# Fitting an antibody Fv to a phage head-tail adapter protein

The site on this phage head-tail adapter protein poses a problem of mixed chemistry. Its strands expose aromatic and aliphatic side chains beside acidic ones, while its loops add histidines, amides and more acids. A binder must cover the nonpolar surface without leaving buried polar groups unpaired.

Target sequence: MDQIFEILKYDKTTVKNDLGQYVASYIPNGSFKGWLDMLGGNETIDQKAITANSTHVIVSPDINAQVTIADHVTYNGQVYEVTFVDNPVNINHHLEIYLKKVV

Starting Fv: VH: QVQLVQSGAEVKKPGSSVKVSCKASGYTFRIGETSWVRQAPGQGLEYLGYIVPMISYANYNEKFKGRVTITADKSTSTAYMELSSLRSEDTAVYYCARPYRLSPEDDYKEVWGQGTMVTVSS VL: DVVMTQSPLSLPVTLGQPASISCRSSQSLLYSDGINALNWFQQRPGQSPRRLIYKASNRLSGVPDRFSGSGSGTDFTLKISRVEAEDVGVYYCMQSLQTPDTFGQGTKLEIK

The predicted pose of the binder on its target:
Amino acid sequence: MDQIFEILKYDKTTVKNDLGQYVASYIPNGSFKGWLDMLGGNETIDQKAITANSTHVIVSPDINAQVTIADHVTYNGQVYEVTFVDNPVNINHHLEIYLKKVV
Amino acid sequence: QVQLVQSGAEVKKPGSSVKVSCKASGYTFRIGETSWVRQAPGQGLEYLGYIVPMISYANYNEKFKGRVTITADKSTSTAYMELSSLRSEDTAVYYCARPYRLSPEDDYKEVWGQGTMVTVSS
Amino acid sequence: DVVMTQSPLSLPVTLGQPASISCRSSQSLLYSDGINALNWFQQRPGQSPRRLIYKASNRLSGVPDRFSGSGSGTDFTLKISRVEAEDVGVYYCMQSLQTPDTFGQGTKLEIK
Repeated sequence: MDQIFEILKYDKTTVKNDLGQYVASYIPNGSFKGWLDMLGGNETIDQKAITANSTHVIVSPDINAQVTIADHVTYNGQVYEVTFVDNPVNINHHLEIYLKKVV
Repeated sequence: QVQLVQSGAEVKKPGSSVKVSCKASGYTFRIGETSWVRQAPGQGLEYLGYIVPMISYANYNEKFKGRVTITADKSTSTAYMELSSLRSEDTAVYYCARPYRLSPEDDYKEVWGQGTMVTVSS
Repeated sequence: DVVMTQSPLSLPVTLGQPASISCRSSQSLLYSDGINALNWFQQRPGQSPRRLIYKASNRLSGVPDRFSGSGSGTDFTLKISRVEAEDVGVYYCMQSLQTPDTFGQGTKLEIK
């Protein structure tokens, strides 16, 4: 069964602090289906510039998912920062969305 | 060593089925896809479909709808293509492949199986 | 299905000379993101195919720089700047914008 992920878009125009100043926030902006898994303990994964510091991956059959490197993704109360999105050889078969777990 | 190894050649009667295996080694099978392509003797390439094992998602060329089934077994890192109701025009070399992907693994490259000749004759 | 038409289908070339292969699609291969869903494959005699180029012009790792791809929309070209003996084989374009992925008929490159 597919997991559903909420996209959180970076925004600086909606949320204010106690002084009335707009602050950076992540606002819900759609969802997509896929499957989340941890990346293996292979240290070479963490050394690649494209996927540096990635801890997880979502594999999604939804090639039109509106997720970008600037976004966060949430699932089961856990927030993830998008580090990279790949459409392998751009043949539109699936997406690989690389993530860093937000501490 | 990164490779895809396919099952051996098969000779089949019209109306029967064939199941070709494609065993992956030397890379993480679950994340990427395995694609299937065939080539009739002296002819060009024809796309059959693919599977993404991690999400159990398969997509098929509609030309073969109802006759082709593509599956994967993550525990053995093996993909399968089954073609039923065989006809003489299904005589071809069947290839599996893992397309290139932006993988953090240094050994990850595009990989093709060696091909499996399937001959359908009376 | 998107129809891919290659020309020429047979391409005899003198060693060391350039070669050019044309591929035309029945509809535009541009995504909404401005990327062309066009690939080029090589199949040497007796071997499995291999991808040379994706996104119309991006070479895969290990593909010699004498291979180059160009074009957009419906018209695409694969060029080999100086043909070598190892380049003998059949070359295919493939579109992946619409399911199913479809190949051109192939262009057989031979040394004359």

All structures and effects on binding were computed rather than measured. Binder residues carry HC (heavy chain) or LC (light chain), unprefixed residues belong to the target, and numbering is sequential along each chain. Each variant was compared with the reference, the best design up to that point.

## HC L to W at position 102, HC E to Q at position 105, LC S to Y at position 96

For binding, these edits were predicted to be strongly detrimental. In CDR-H3, HC L102 had packed against F84 and hydrogen-bonded to D86 through its backbone, while HC E105 only grazed the target. LC S96, in CDR-L3, had rested on I91. The variant could not be placed reliably. The new rings may have been too bulky, but no edit was isolated.

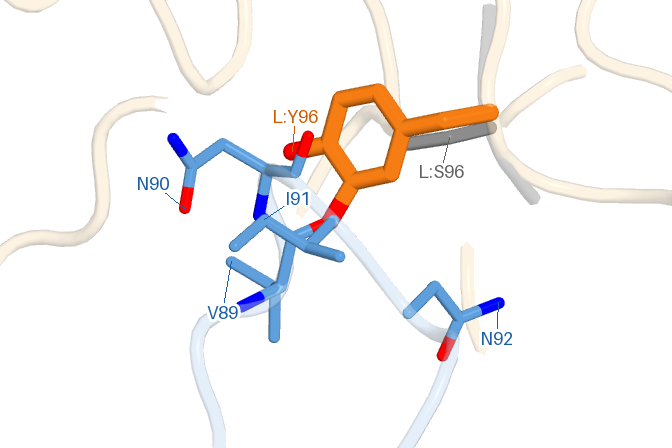
LC S to Y at position 96 near V89, N90, I91 and N92, with the old side chain gray, the new one orange and target residues blue. Throughout, dashed lines are the polar contacts of just the one model drawn; some don't hold up in repeat predictions, and the text doesn't count them.

## HC E to D at position 33, LC S to L at position 96

This variant was predicted to bind far less tightly than the reference. HC E33, in CDR-H1, had hydrogen-bonded to H93 and lain against H93 and H94. No dependable structure emerged, so it is only an inference that the shorter aspartate fell short of H93 or that leucine crowded I91.

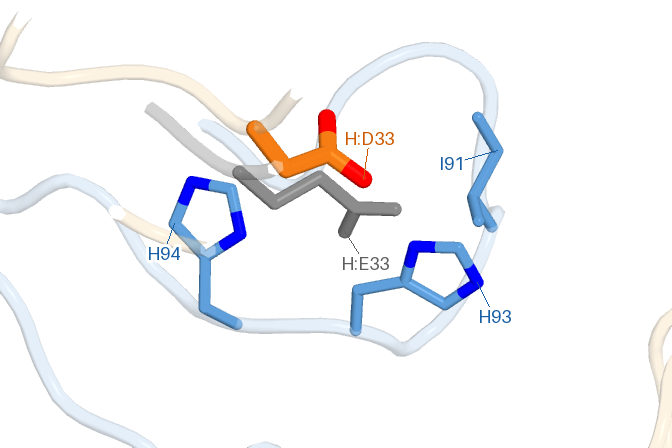
HC E to D at position 33, with I91, H93 and H94.

## HC Y to K at position 57

Predicted affinity after this edit stood above that of the reference, and the lysine was carried forward. HC Y57, in CDR-H2, had leaned on P61, whereas lysine found no lasting partner. However, HC I31 and HC M54 gained packing against V57, and HC V52 against V59. Removing the ring may have let these neighbors settle onto the nonpolar strand.

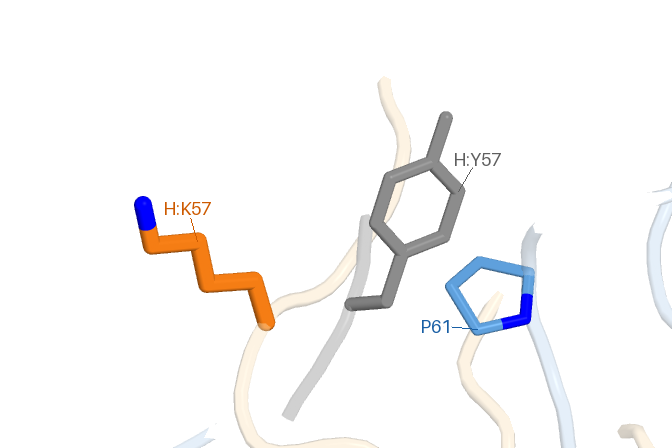
HC Y to K at position 57, with P61.

## HC I to D at position 31, LC D to Y at position 101

The computed effect of this pair on binding was severely detrimental. HC I31, in CDR-H1, had packed against V57 and E96, and LC D101, in CDR-L3, had hydrogen-bonded to H93. The new arrangement was uncertain, but a carboxylate would plausibly suit neither the valine nor the glutamate, and tyrosine may have disrupted the histidine bond.

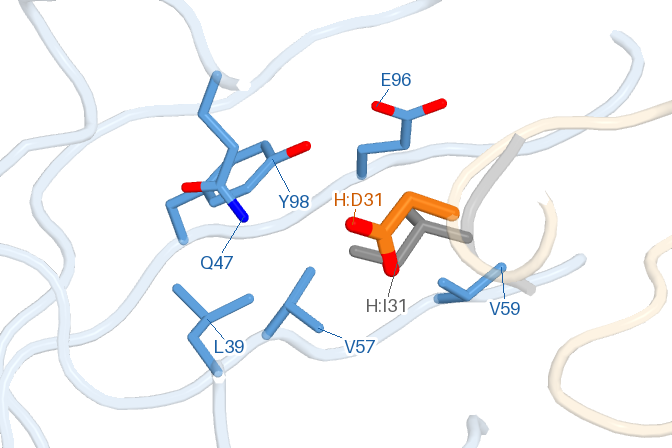
HC I to D at position 31, overlaid on the earlier pose, with V57, V59, E96 and Y98.

## HC Y to S at position 50

The serine variant was expected to bind less tightly than the reference. HC Y50, in CDR-H2, had both packed against H93 and hydrogen-bonded to its backbone. Serine scarcely reached that residue, suggesting that a hydroxyl was of little use without the ring that held it out.

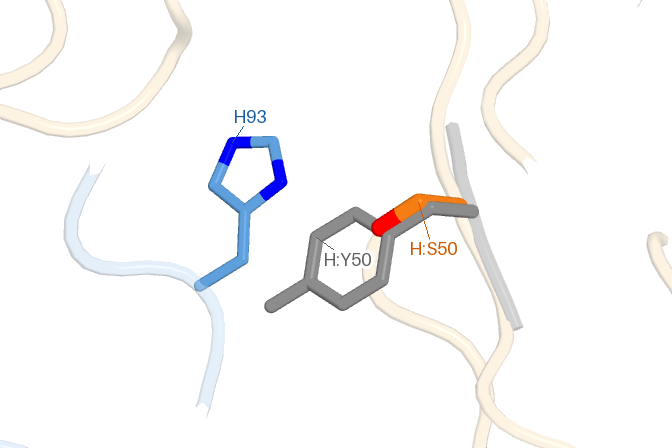
HC Y to S at position 50, with H93.

## HC R to Y at position 30, HC Y to K at position 108

Modelled affinity after these edits fell below that of the reference. HC R30, in CDR-H1, had formed salt bridges with D37 and E43 and a hydrogen bond to the M38 backbone; uncharged tyrosine merely brushed D37 and M38. In CDR-H3, lysine gave up the packing of HC Y108 against D46 and K48. Either loss could explain the decline.

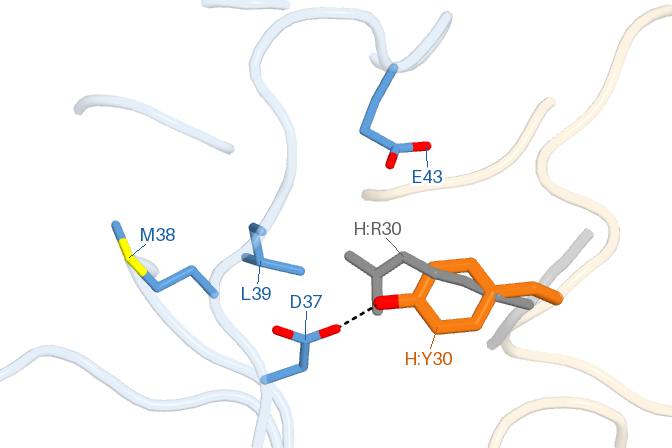
HC R to Y at position 30, with D37, M38, L39 and E43.

## HC V to T at position 52, HC D to I at position 106, LC D to S at position 101

Together, these edits were predicted to harm binding greatly. HC T52, in CDR-H2, gained a hydrogen bond to H94 but lost V59, and HC I106, in CDR-H3, found packing against I50. LC S101 no longer bonded to H93, which also lost its packing with HC Y47 and its backbone bond with HC Y50. The loosened hold on H93 may have outweighed the gains.

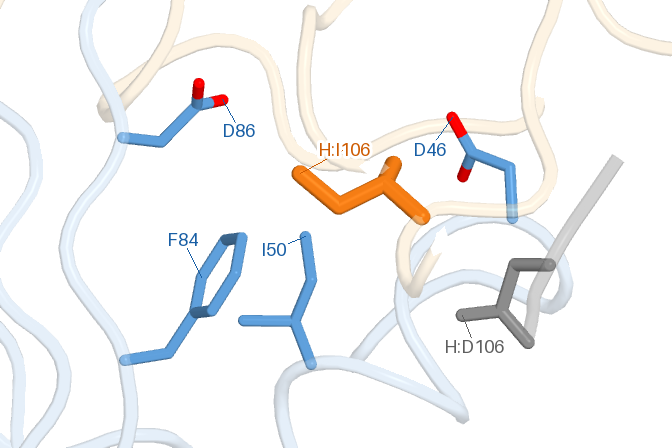
HC D to I at position 106, with the old binder overlaid on the new pose near D46, I50, F84 and D86.

## HC T to K at position 28, HC L to E at position 102

The complex with this variant was computed to be weaker than that with the reference. HC position 28, in CDR-H1, made only glancing contact before and after. HC E102 formed a backbone hydrogen bond to D86 but brought its own negative charge close to that acid, making repulsion a likely contributor.

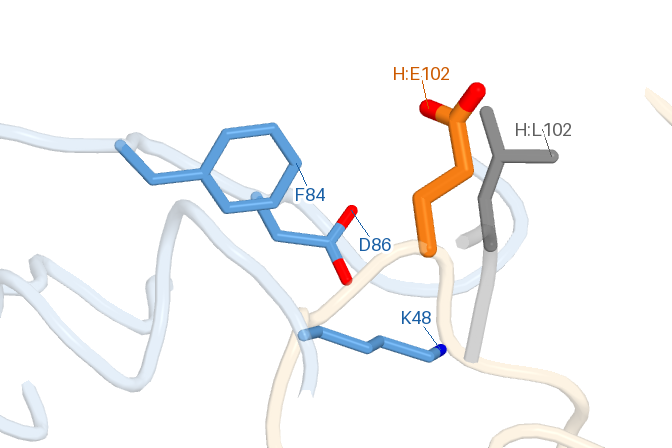
HC L to E at position 102, with K48, F84 and D86.

## HC T to I at position 28, LC I to T at position 35

Predicted affinity after this pair rose above that of the reference, and both edits were kept. HC T28 had only skimmed E43 and D46, whereas isoleucine packed against I45, a natural nonpolar pairing. In CDR-L1, LC position 35 lost a faint contact with N90. HC I31 also moved from E96 to V59 and Y98, and HC Y100 exchanged V89 packing for a hydrogen bond to Q47. The I45 contact plausibly helped, although neither edit was tried alone.

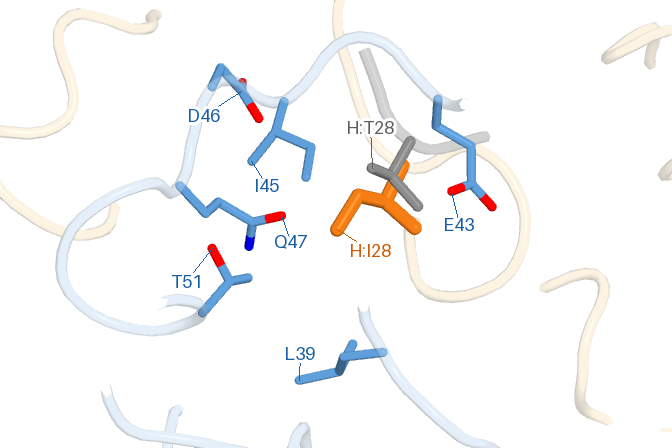
HC T to I at position 28, with E43, I45, D46 and Q47.

## HC P to L at position 104

As far as predicted binding went, this CDR-H3 edit was detrimental. HC P104 had no stable partner in the reference, and leucine only grazed K48, so direct contacts explain little. HC I31 slipped back from V59 and Y98 to E96, and HC Y100 from Q47 to V89. Proline's constrained backbone may have supported a more favorable loop shape.

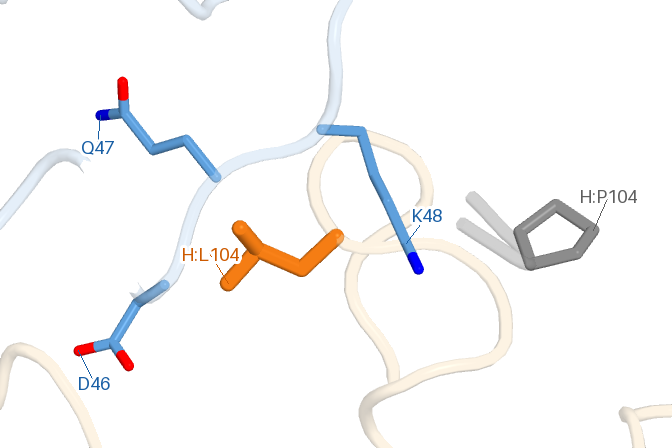
HC P to L at position 104, with the old binder overlaid on the new pose near D46, Q47 and K48.

## HC R to N at position 30, HC E to L at position 33, HC Y to H at position 108

This variant was modelled as binding much less tightly than the reference. HC R30 had paired with D37 and E43, HC E33 had bonded to H93, and HC Y108 had rested on D46. No trustworthy placement was found. Asparagine cannot form salt bridges and a leucine side chain cannot hydrogen-bond, so polar anchors were probably lost together.

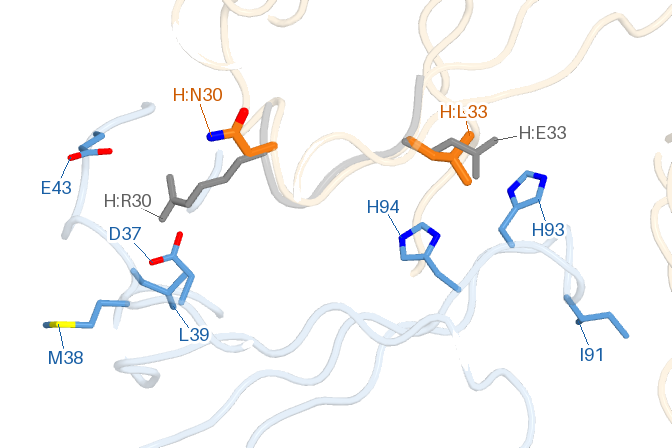
HC E to L at position 33 and HC R to N at position 30, with D37, M38, E43, H93 and H94.

## HC M to L at position 54, HC L to N at position 102, LC D to E at position 101

Computed affinity after these edits exceeded that of the reference, and all three were retained. HC L54, in CDR-H2, preserved methionine's packing against W35, D37 and V59, and LC E101 preserved the bond to H93. HC N102 surrendered leucine's packing against I50, F84 and D86.

These local changes hardly explain the gain. Elsewhere, HC G26 formed a backbone-to-backbone hydrogen bond with I45, and HC I28 added T44 packing and a backbone bond to Q47. This closer fit of CDR-H1 may have outweighed losses that included the HC Y50 bond to H93.

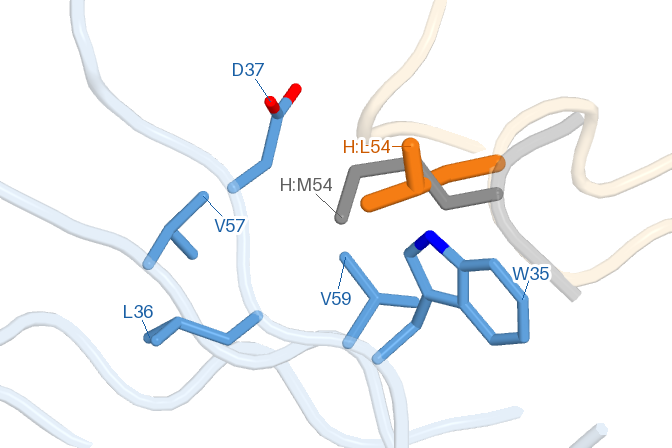
HC M to L at position 54, with W35, D37, V57 and V59.

## HC I to P at position 31, HC P to L at position 104

This pair was predicted to be highly detrimental to binding. HC I31 had covered V57, V59 and Y98, but proline kept only V59. HC L104 added I50 and Y98 to the F84 contact that HC P104 had by then acquired, yet the CDR-H1 backbone bonds to I45 and Q47 disappeared. Introducing one proline and removing another may have distorted both loops.

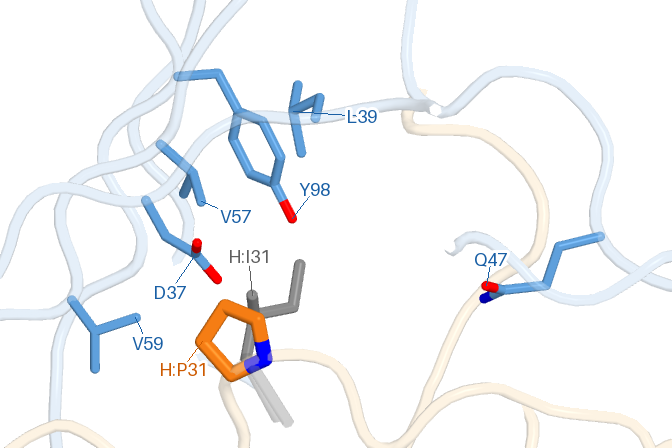
HC I to P at position 31, with Q47, V57, V59 and Y98.

## HC I to M at position 31, HC G to Y at position 32

The variant was expected to hold the target far less tightly than the reference did. Beside the well-packed HC I31, HC G32 had lain just within reach of H94 and E96. The new complex could not be modelled with confidence. Tyrosine may have lacked room where glycine sat, or flexible methionine may have fitted worse than branched isoleucine.

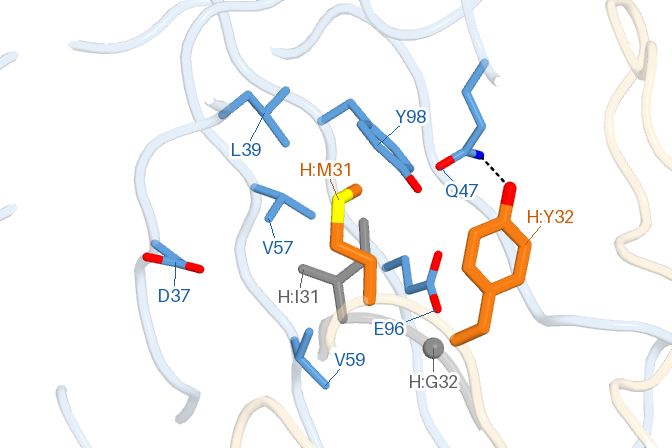
HC I to M at position 31 and HC G to Y at position 32, with V57, V59, E96 and Y98.

## HC I to P at position 31, HC D to Y at position 106

Predicted affinity after these edits stood far below that of the reference. There, HC D106 had hydrogen-bonded to the backbone of K48, A49 and I50, as suits a carboxylate at the start of a helix. Tyrosine retained only packing against A49. HC P31 made merely glancing contacts, and the CDR-H1 bonds to I45 and Q47 vanished again, so both edits may have contributed.

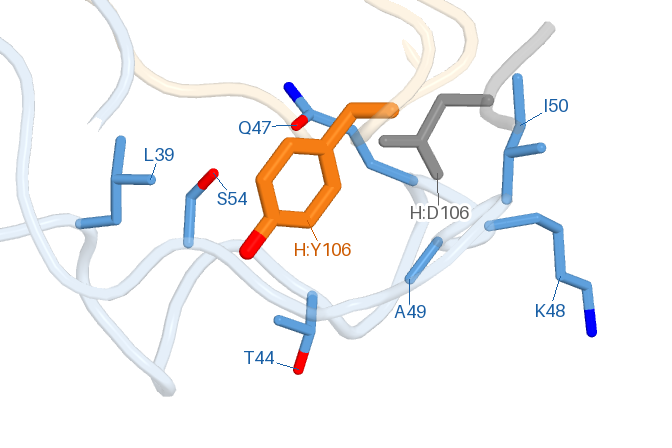
HC D to Y at position 106, with the old binder overlaid on the new pose near Q47, K48, A49 and I50.

## HC P to L at position 104, LC Y to N at position 54, LC E to I at position 101

In terms of modelled binding, this combination was strongly detrimental. HC L104 lost proline's contact with F84. The framework residue LC Y54 had covered V89 and N90, which the smaller asparagine hardly reached, and LC I101 lost the hydrogen bond to H93. Each edit removed an interaction, leaving their shares unresolved.

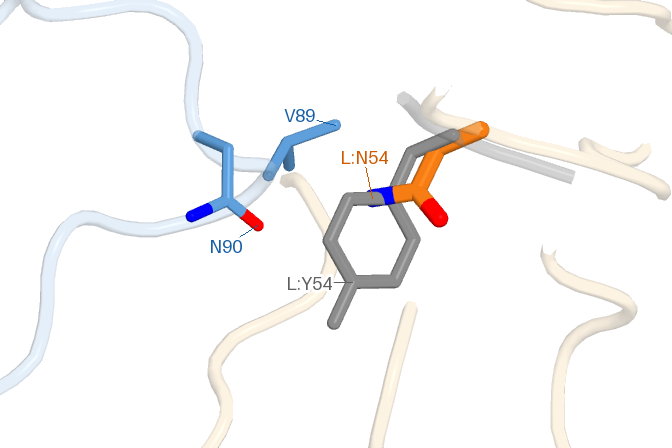
LC Y to N at position 54, with V89 and N90.

## The final design and what the target favors

The best design was the reference established by the edits at HC 54, HC 102 and LC 101. It differed from the start by HC I28, HC L54, HC K57, HC N102, LC T35 and LC E101, and was predicted to bind far better, with a confidently modelled interface.

Final Fv: VH: QVQLVQSGAEVKKPGSSVKVSCKASGYIFRIGETSWVRQAPGQGLEYLGYIVPLISKANYNEKFKGRVTITADKSTSTAYMELSSLRSEDTAVYYCARPYRNSPEDDYKEVWGQGTMVTVSS VL: DVVMTQSPLSLPVTLGQPASISCRSSQSLLYSDGTNALNWFQQRPGQSPRRLIYKASNRLSGVPDRFSGSGSGTDFTLKISRVEAEDVGVYYCMQSLQTPETFGQGTKLEIK

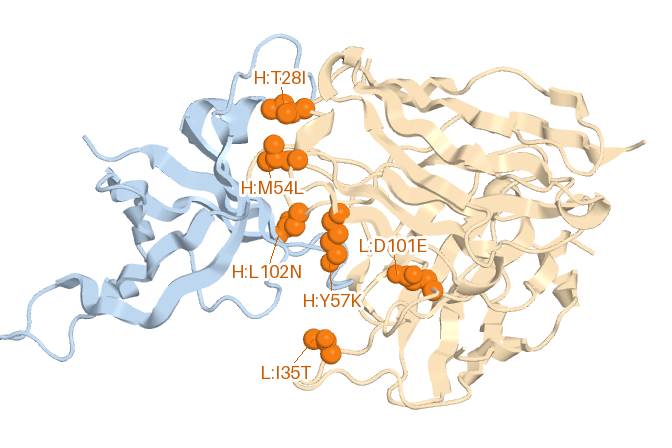
The whole final complex, with the target pale blue, the binder pale orange and side chains that differ from the start as orange spheres.

The predictions favored aliphatic side chains at HC 31, 54 and 55 over the patch formed by W35, V57, V59, P61 and Y98, and isoleucine at HC 28 beside the loop from T44 to Q47. Around these, they favored matched polar groups: arginine at HC 30 for D37, aspartate at HC 106 for the helix backbone, and carboxylates at HC 33 and LC 101 for H93. Tyrosine served at HC 50 against H93 and at LC 54 against V89 and N90. At HC 57, lysine did better than tyrosine and eventually bonded to the H93 backbone.

The predictions argued against acids at HC 31 or HC 102, proline at HC 31, bulky replacements for HC G32 or LC S96, leucine for HC P104, and loosening the hold on H93. Only the edits at HC 50, 57 and 104 were tried alone, so the other preferences remain inferences from combined edits and modelled contacts.